# Editing a nanobody against a DUF1492 domain-containing protein

Target, a DUF1492 domain-containing protein from Eubacteriales: MADLSPAEILLDSLVPAQRLIKRLQDILKAPVPYVGIDLSQPTKAKIAAFQDNIQSRIDELTAQREKIVGLVKLIPDTTARTVIELRYGLTGSGCQKVPWLDMEELMNYGRHSIFRYHRKGVDQLNQILENGS

Starting nanobody (both chains are numbered sequentially): QVQLQESGGGLVQPGGSLRLSCAASGSLGSFVSMGWYRQTPGNQRELVATIILLDVIKYADSLKGRFTISRENAENTVYLQMNSLKPEDTAIYYCKYQSLDSRGTLSVYWGQGTQVTVSS

Predicted starting complex, target first:
Amino acid sequence: MADLSPAEILLDSLVPAQRLIKRLQDILKAPVPYVGIDLSQPTKAKIAAFQDNIQSRIDELTAQREKIVGLVKLIPDTTARTVIELRYGLTGSGCQKVPWLDMEELMNYGRHSIFRYHRKGVDQLNQILENGS
Amino acid sequence: QVQLQESGGGLVQPGGSLRLSCAASGSLGSFVSMGWYRQTPGNQRELVATIILLDVIKYADSLKGRFTISRENAENTVYLQMNSLKPEDTAIYYCKYQSLDSRGTLSVYWGQGTQVTVSS
């Protein structure tokens, strides 16, 4: 029951945020707006307002996610940074974590090394958040 | 360039309360964190409380429960509510602001400090 550190909270938000961004983008592509739009006249203005609200949410989520990605790029240890970037899908779609077993294959590292560098990356990110270095 | 304006410090009796505020202005950049540190003579600055991205809040363990940090809806002002003040809380309280610039460089800004003195 240990509390998550600030870095862990930020990292754990990355995949869910990207999944939500994709779902909201899919809603914008749908031919009929979903729940929350009154289809009476003037329908065109109401559809546009709904789409603007969805796009605004996408923009907010994207901007927040990009801030976290920018902080990850500041992790000093190159190997730890790479483990974090791969684990949280930043080198791909971002919609799923890379499983630990796949991490071993991708990086040609054993399990203990992957976990050690992941922990090091988390610790360095916490230092950035608290101290700025 | 970021400027930080702190206010709310002063002299208070043990058991009293103070509310510090810090307003950031200027070229703020992209917000990362904003919070409070304190320093006594001969010691390094220590964390008191900070608000980080996603409204994540971190307190120094020793101050948990007595101090509360909050932020207005805009991302440029933070408050520190200090209750049940003790003489050991006497220190200069500094505001810190952290931001990312467009190049991805993390910048740290400090306020001038506001004195809090807890004495009978």

Every structure and binding outcome here is a computational prediction, with nothing measured.

## CDR2 and the CDR3 contact at the target's L71

The binder's I52, in CDR2, rests against the target's P6 and L129. Is binding better after I52L, or not?

Prediction: Better, yes. L52 lies against the target's L10 instead. Elsewhere, the binder's F31 backbone gains a hydrogen bond to the target's K67, and the binder's Y37 trades its bond to the target's E130 backbone for one to the side chain. Moving the branch point outward may suit this hydrophobic patch. This candidate becomes the working design.

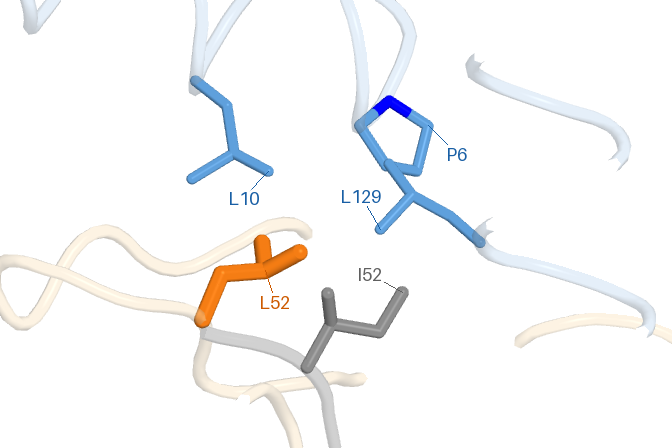
I52L beside the target's P6, L10 and L129, with the old side chain gray, the new one orange and target residues blue. In every panel, a dashed line is a polar contact in that particular model; the text counts only contacts that most of the models share.

The binder's L52 now touches the target's L10. Does L52W hurt binding?

Prediction: Yes, it hurts badly. No reliable binding arrangement emerges. Tryptophan is hydrophobic too, but its double ring is probably too bulky here. L52 stays.

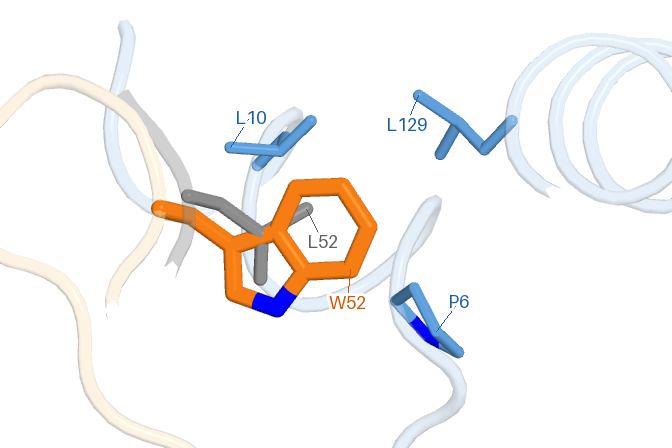
L52W with the target's P6, L10 and L129.

Next door, the binder's L53 sits against the target's K67 and I68. True or false: compared with the working design, L53F changes binding very little.

Prediction: False; binding deteriorates sharply. F53 keeps both contacts and adds the target's L10 and L71, but the binder's L54 loses the target's S13 and A17. The ring may win its contacts by displacing its neighbor. L53 is kept.

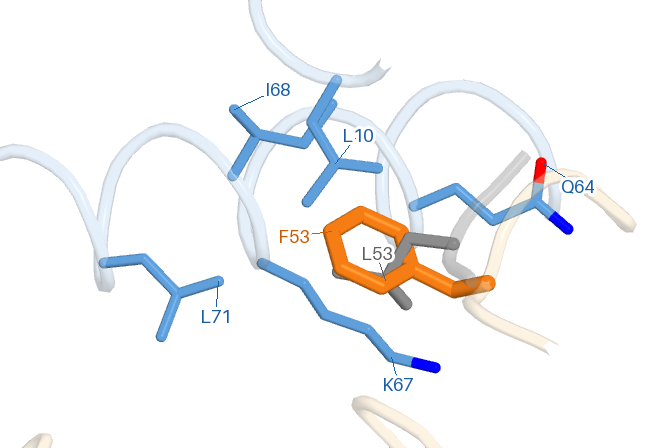
L53F among the target's L10, Q64, K67, I68 and L71.

In CDR3, the binder's L100 leans on the target's L71. Is L100Y expected to strengthen or weaken binding?

Prediction: Neither; binding stays about the same. Y100 only grazes the target's K67, G70, L71 and L74, and the binder's K96 loses its salt bridge to the target's E130. Position 100 may be open enough to admit a ring without gaining from it. The edit is not adopted.

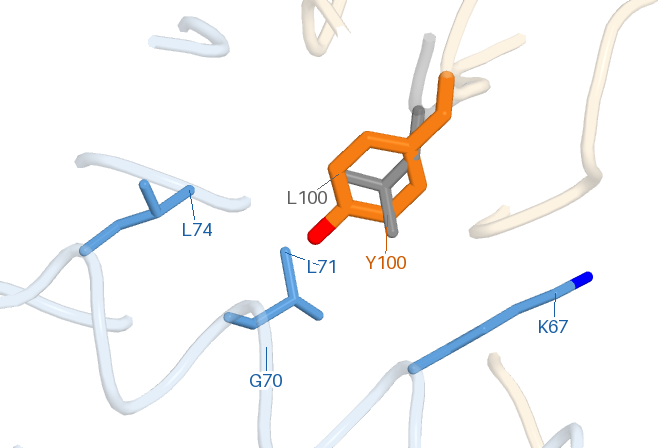
L100Y near the target's K67, G70, L71 and L74.

Back in CDR2, the binder's L52 contacts the target's L10. Which better describes the L52T candidate: a stronger binder than the working design, or a weaker one?

Prediction: A much weaker one. The binder has no dependable placement on the target. Threonine is probably too short and polar for this patch, which, given the isoleucine and tryptophan results, seems to select for both size and shape. L52 remains.

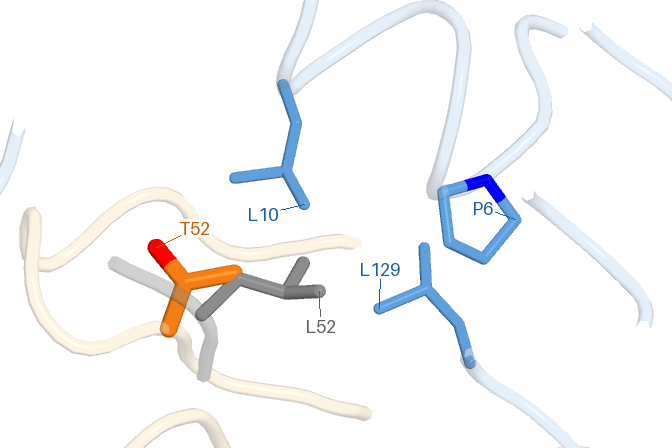
L52T laid onto the earlier design's pose, with the target's P6, L10 and L129.

The binder's L54 nestles among the target's S13, A17, Q64 and I68, its backbone hydrogen-bonded to Q64. Is binding better after L54N, or not?

Prediction: No, it's worse. The binder docks differently, with N54 hydrogen-bonding to the target's T82 and E85. A polar amide probably cannot replace the leucine's hydrophobic hold on the original site. The edit is dropped.

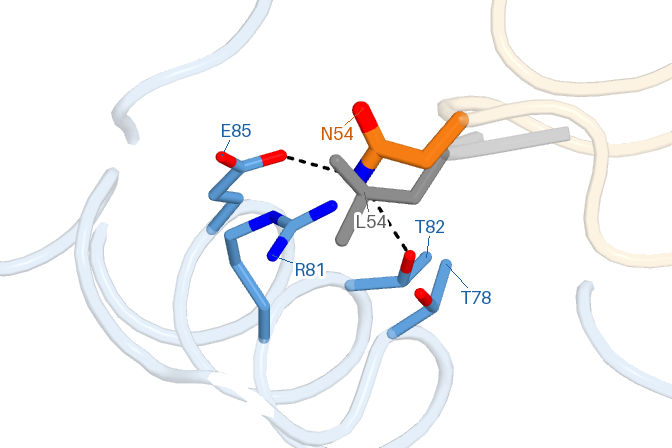
L54N near the target's T78, R81, T82 and E85, with the old binder laid onto the new pose.

The binder's K58, also in CDR2, forms a salt bridge with the target's D3, hydrogen-bonds to the backbone of its L4 and lies along its P6 and I9. Does K58I hurt binding?

Prediction: Yes, severely. No convincing complex is found. Lysine offers both a greasy stem and a charged tip, and isoleucine, shorter and uncharged, can make neither polar link. That loss is the likely cause, and K58 stays.

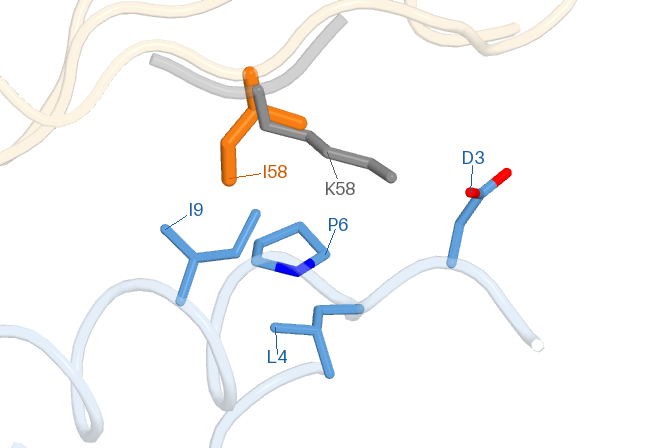
K58I with the target's D3, L4, P6 and I9.

The binder's L54 still meets the target's S13, A17, Q64 and I68. True or false: L54G changes binding very little.

Prediction: False; binding falls far below the working design's. The binder moves, and G54 merely brushes the target's P16, A17, L20 and L61. Glycine removes the side chain and loosens the loop, again suggesting that leucine anchors the pose. The candidate is set aside.

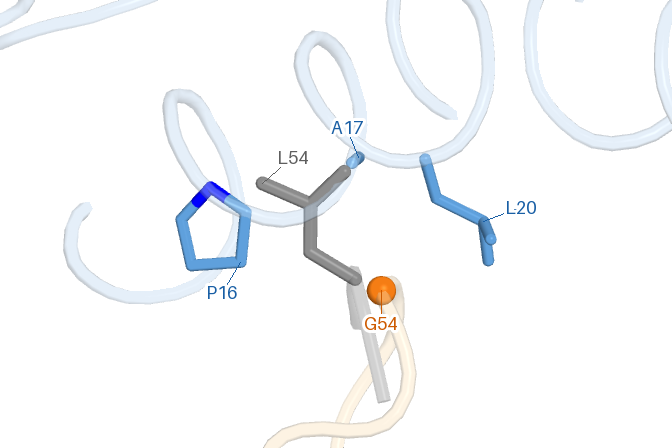
L54G near the target's P16, A17 and L20, with the old binder laid onto the new pose.

## The polar contacts of CDR3 and CDR1

In CDR3, the binder's K96 hydrogen-bonds to the backbone of the target's L129 and E130 and forms a salt bridge with E130. Is K96L expected to strengthen or weaken binding?

Prediction: Weaken it. L96 makes no lasting target contact, and the binder's Y37 also loses its hold on E130. An acidic side chain and backbone carbonyls likely need a positive hydrogen-bond donor, which leucine cannot supply. K96 is retained.

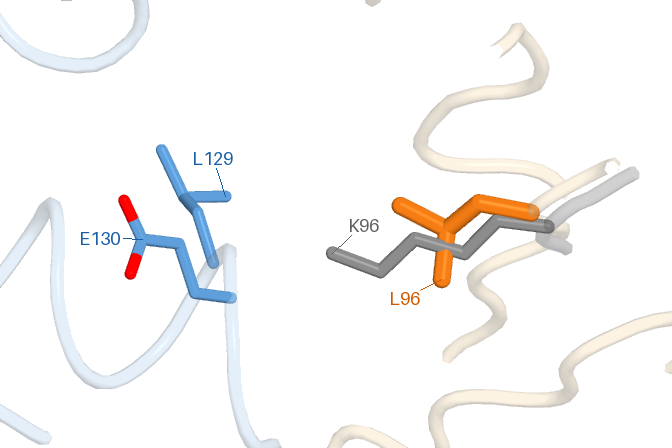
K96L with the target's L129 and E130.

In CDR1, the binder's S30 hydrogen-bonds to the target's K67. Which better describes the S30F candidate: a stronger binder than the working design, or a weaker one?

Prediction: A far weaker one. The binder's position becomes uncertain. Phenylalanine removes the hydroxyl and adds a large ring, so either lost bonding or crowding could be responsible. S30 stays.

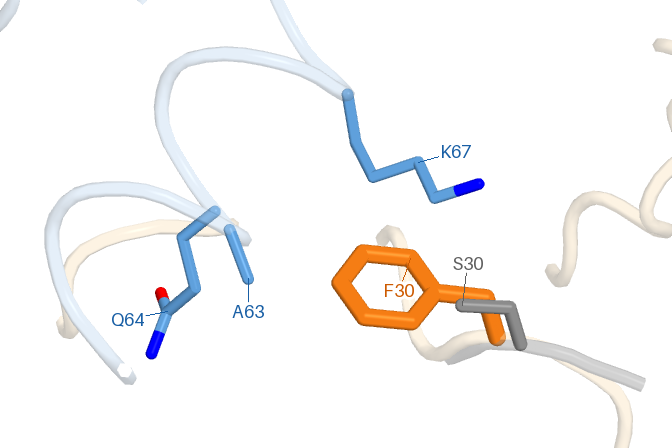
S30F near the target's A63, Q64 and K67.

The binder's S30 still has its hydrogen bond to the target's K67. Is binding better after S30T, or not?

Prediction: No, it's much worse. Again no trustworthy pose appears, although threonine keeps a hydroxyl. The contacts do not explain this; tight space or a loop shape that favors serine could account for both edits. S30 is kept.

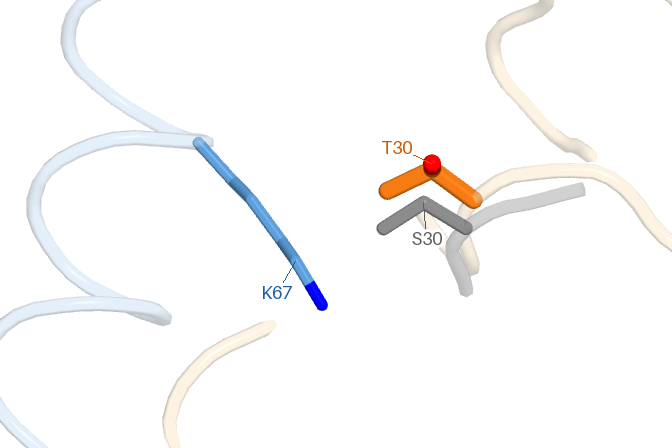
S30T with the target's K67.

## CDR3 and the target's C-terminal end

The binder's Q98 hydrogen-bonds to the backbone of the target's I128 and L129 and rests on L129. Does Q98L hurt binding?

Prediction: No, it helps. L98 keeps the contact with L129 but gives up both hydrogen bonds, and the binder's F31 loses its backbone bond to the target's K67. A hydrophobic partner for L129 may be worth more than those bonds, since polar groups must shed water to form them. Q98L joins I52L in the working design.

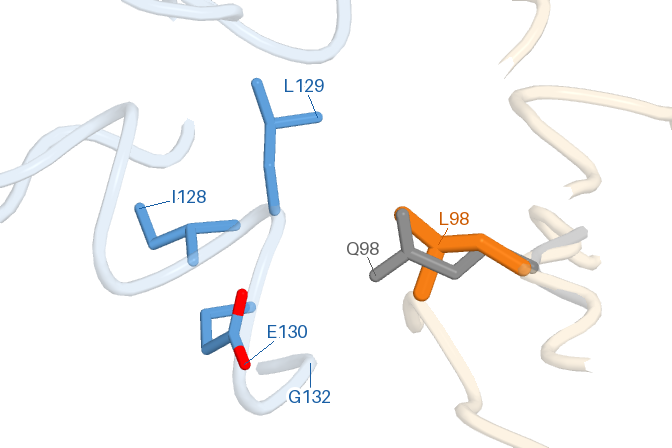
Q98L with the target's I128, L129, E130 and G132.

Further along CDR3, the binder's L106 touches the target's L71, I128 and G132, and its backbone hydrogen-bonds to the target's S133. True or false: L106V changes binding very little.

Prediction: False; binding improves. V106 loses L71 and keeps the other contacts, so no new contact explains the gain. Valine favors an extended backbone and may steady the pairing with S133. L106V is carried forward.

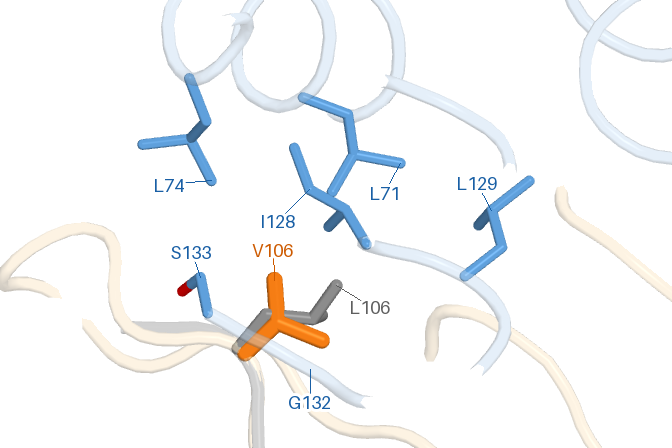
L106V with the target's L71, L74, I128, L129, G132 and S133.

## CDR2 beside the target's Q64 and I68

The binder's L54 remains against the target's S13, A17, Q64 and I68. Is L54E expected to strengthen or weaken binding?

Prediction: Weaken it greatly. The pose changes, with E54 touching the target's L20 and forming a salt bridge with its R23. As with asparagine and glycine, losing the hydrophobic anchor seems to dislodge the binder, and the new charge pair does not compensate. L54 stays.

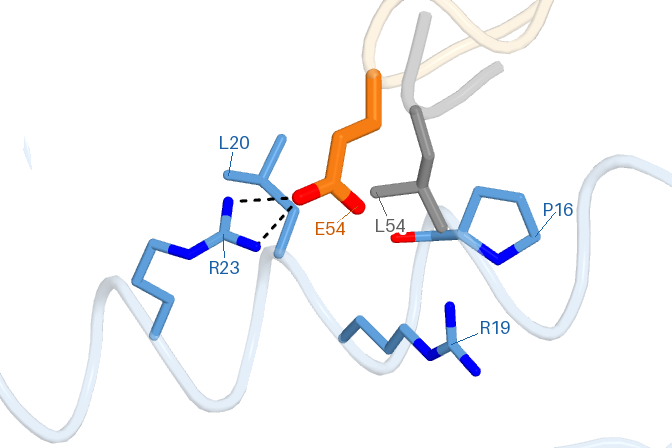
L54E near the target's P16, R19, L20 and R23, with the old binder laid onto the new pose.

The binder's L53 lies against the target's K67 and I68. Which better describes the L53I candidate: a stronger binder than the working design, or a weaker one?

Prediction: A weaker one. I53 adds the target's Q64, but the binder's L52 loses the target's P6, and the binder's L54 loses both the target's S13 and its backbone bond to Q64. Like phenylalanine, isoleucine appears to unsettle the neighboring contacts. The edit is not kept.

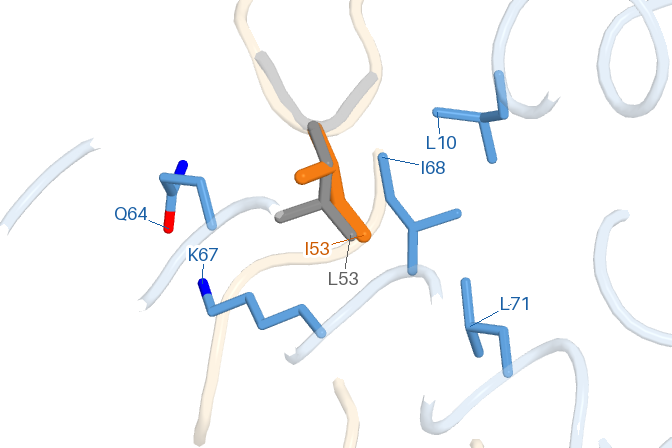
L53I among the target's L10, Q64, K67, I68 and L71.

## What the target asks of a binder

The best design is I52L+Q98L+L106V, predicted to bind far better than the start, with a confidently modelled interface.

Its sequence: QVQLQESGGGLVQPGGSLRLSCAASGSLGSFVSMGWYRQTPGNQRELVATILLLDVIKYADSLKGRFTISRENAENTVYLQMNSLKPEDTAIYYCKYLSLDSRGTVSVYWGQGTQVTVSS

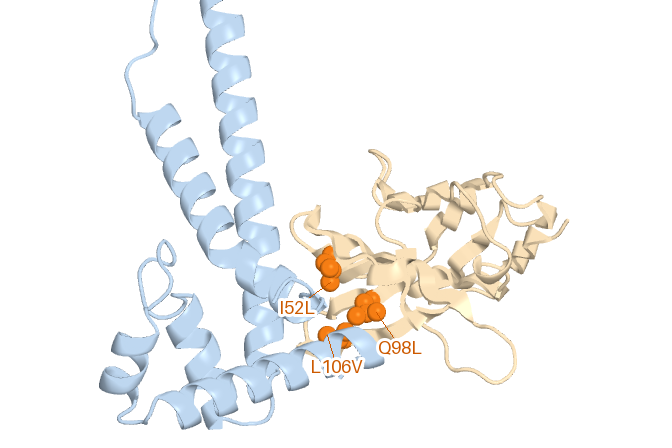
The final complex, with the target pale blue, the binder pale orange and the side chains changed by I52L+Q98L+L106V as orange spheres.

The predictions favor three consecutive leucines in the binder's CDR2. In the final model, L52 covers the target's P6, L10 and L129, L53 meets its K67 and I68, and L54 sits among its S13, A17, Q64 and I68.

Around this core, they favor binder lysines at 58 and 96, facing the target's D3 and E130, and serine at 30, facing its K67. At the target's C-terminal end, they favor leucine at binder position 98 against L129, and valine at 106, whose backbone pairs with S133. Binder position 100 accepts leucine or tyrosine.

They argue against rings at binder positions 52 and 53, threonine at 52, isoleucine at 53, a polar or absent side chain at 54, hydrophobic replacements for the two lysines, and even modest enlargement at 30. Extra contacts at one position bring no predicted benefit here when its neighbors lose theirs.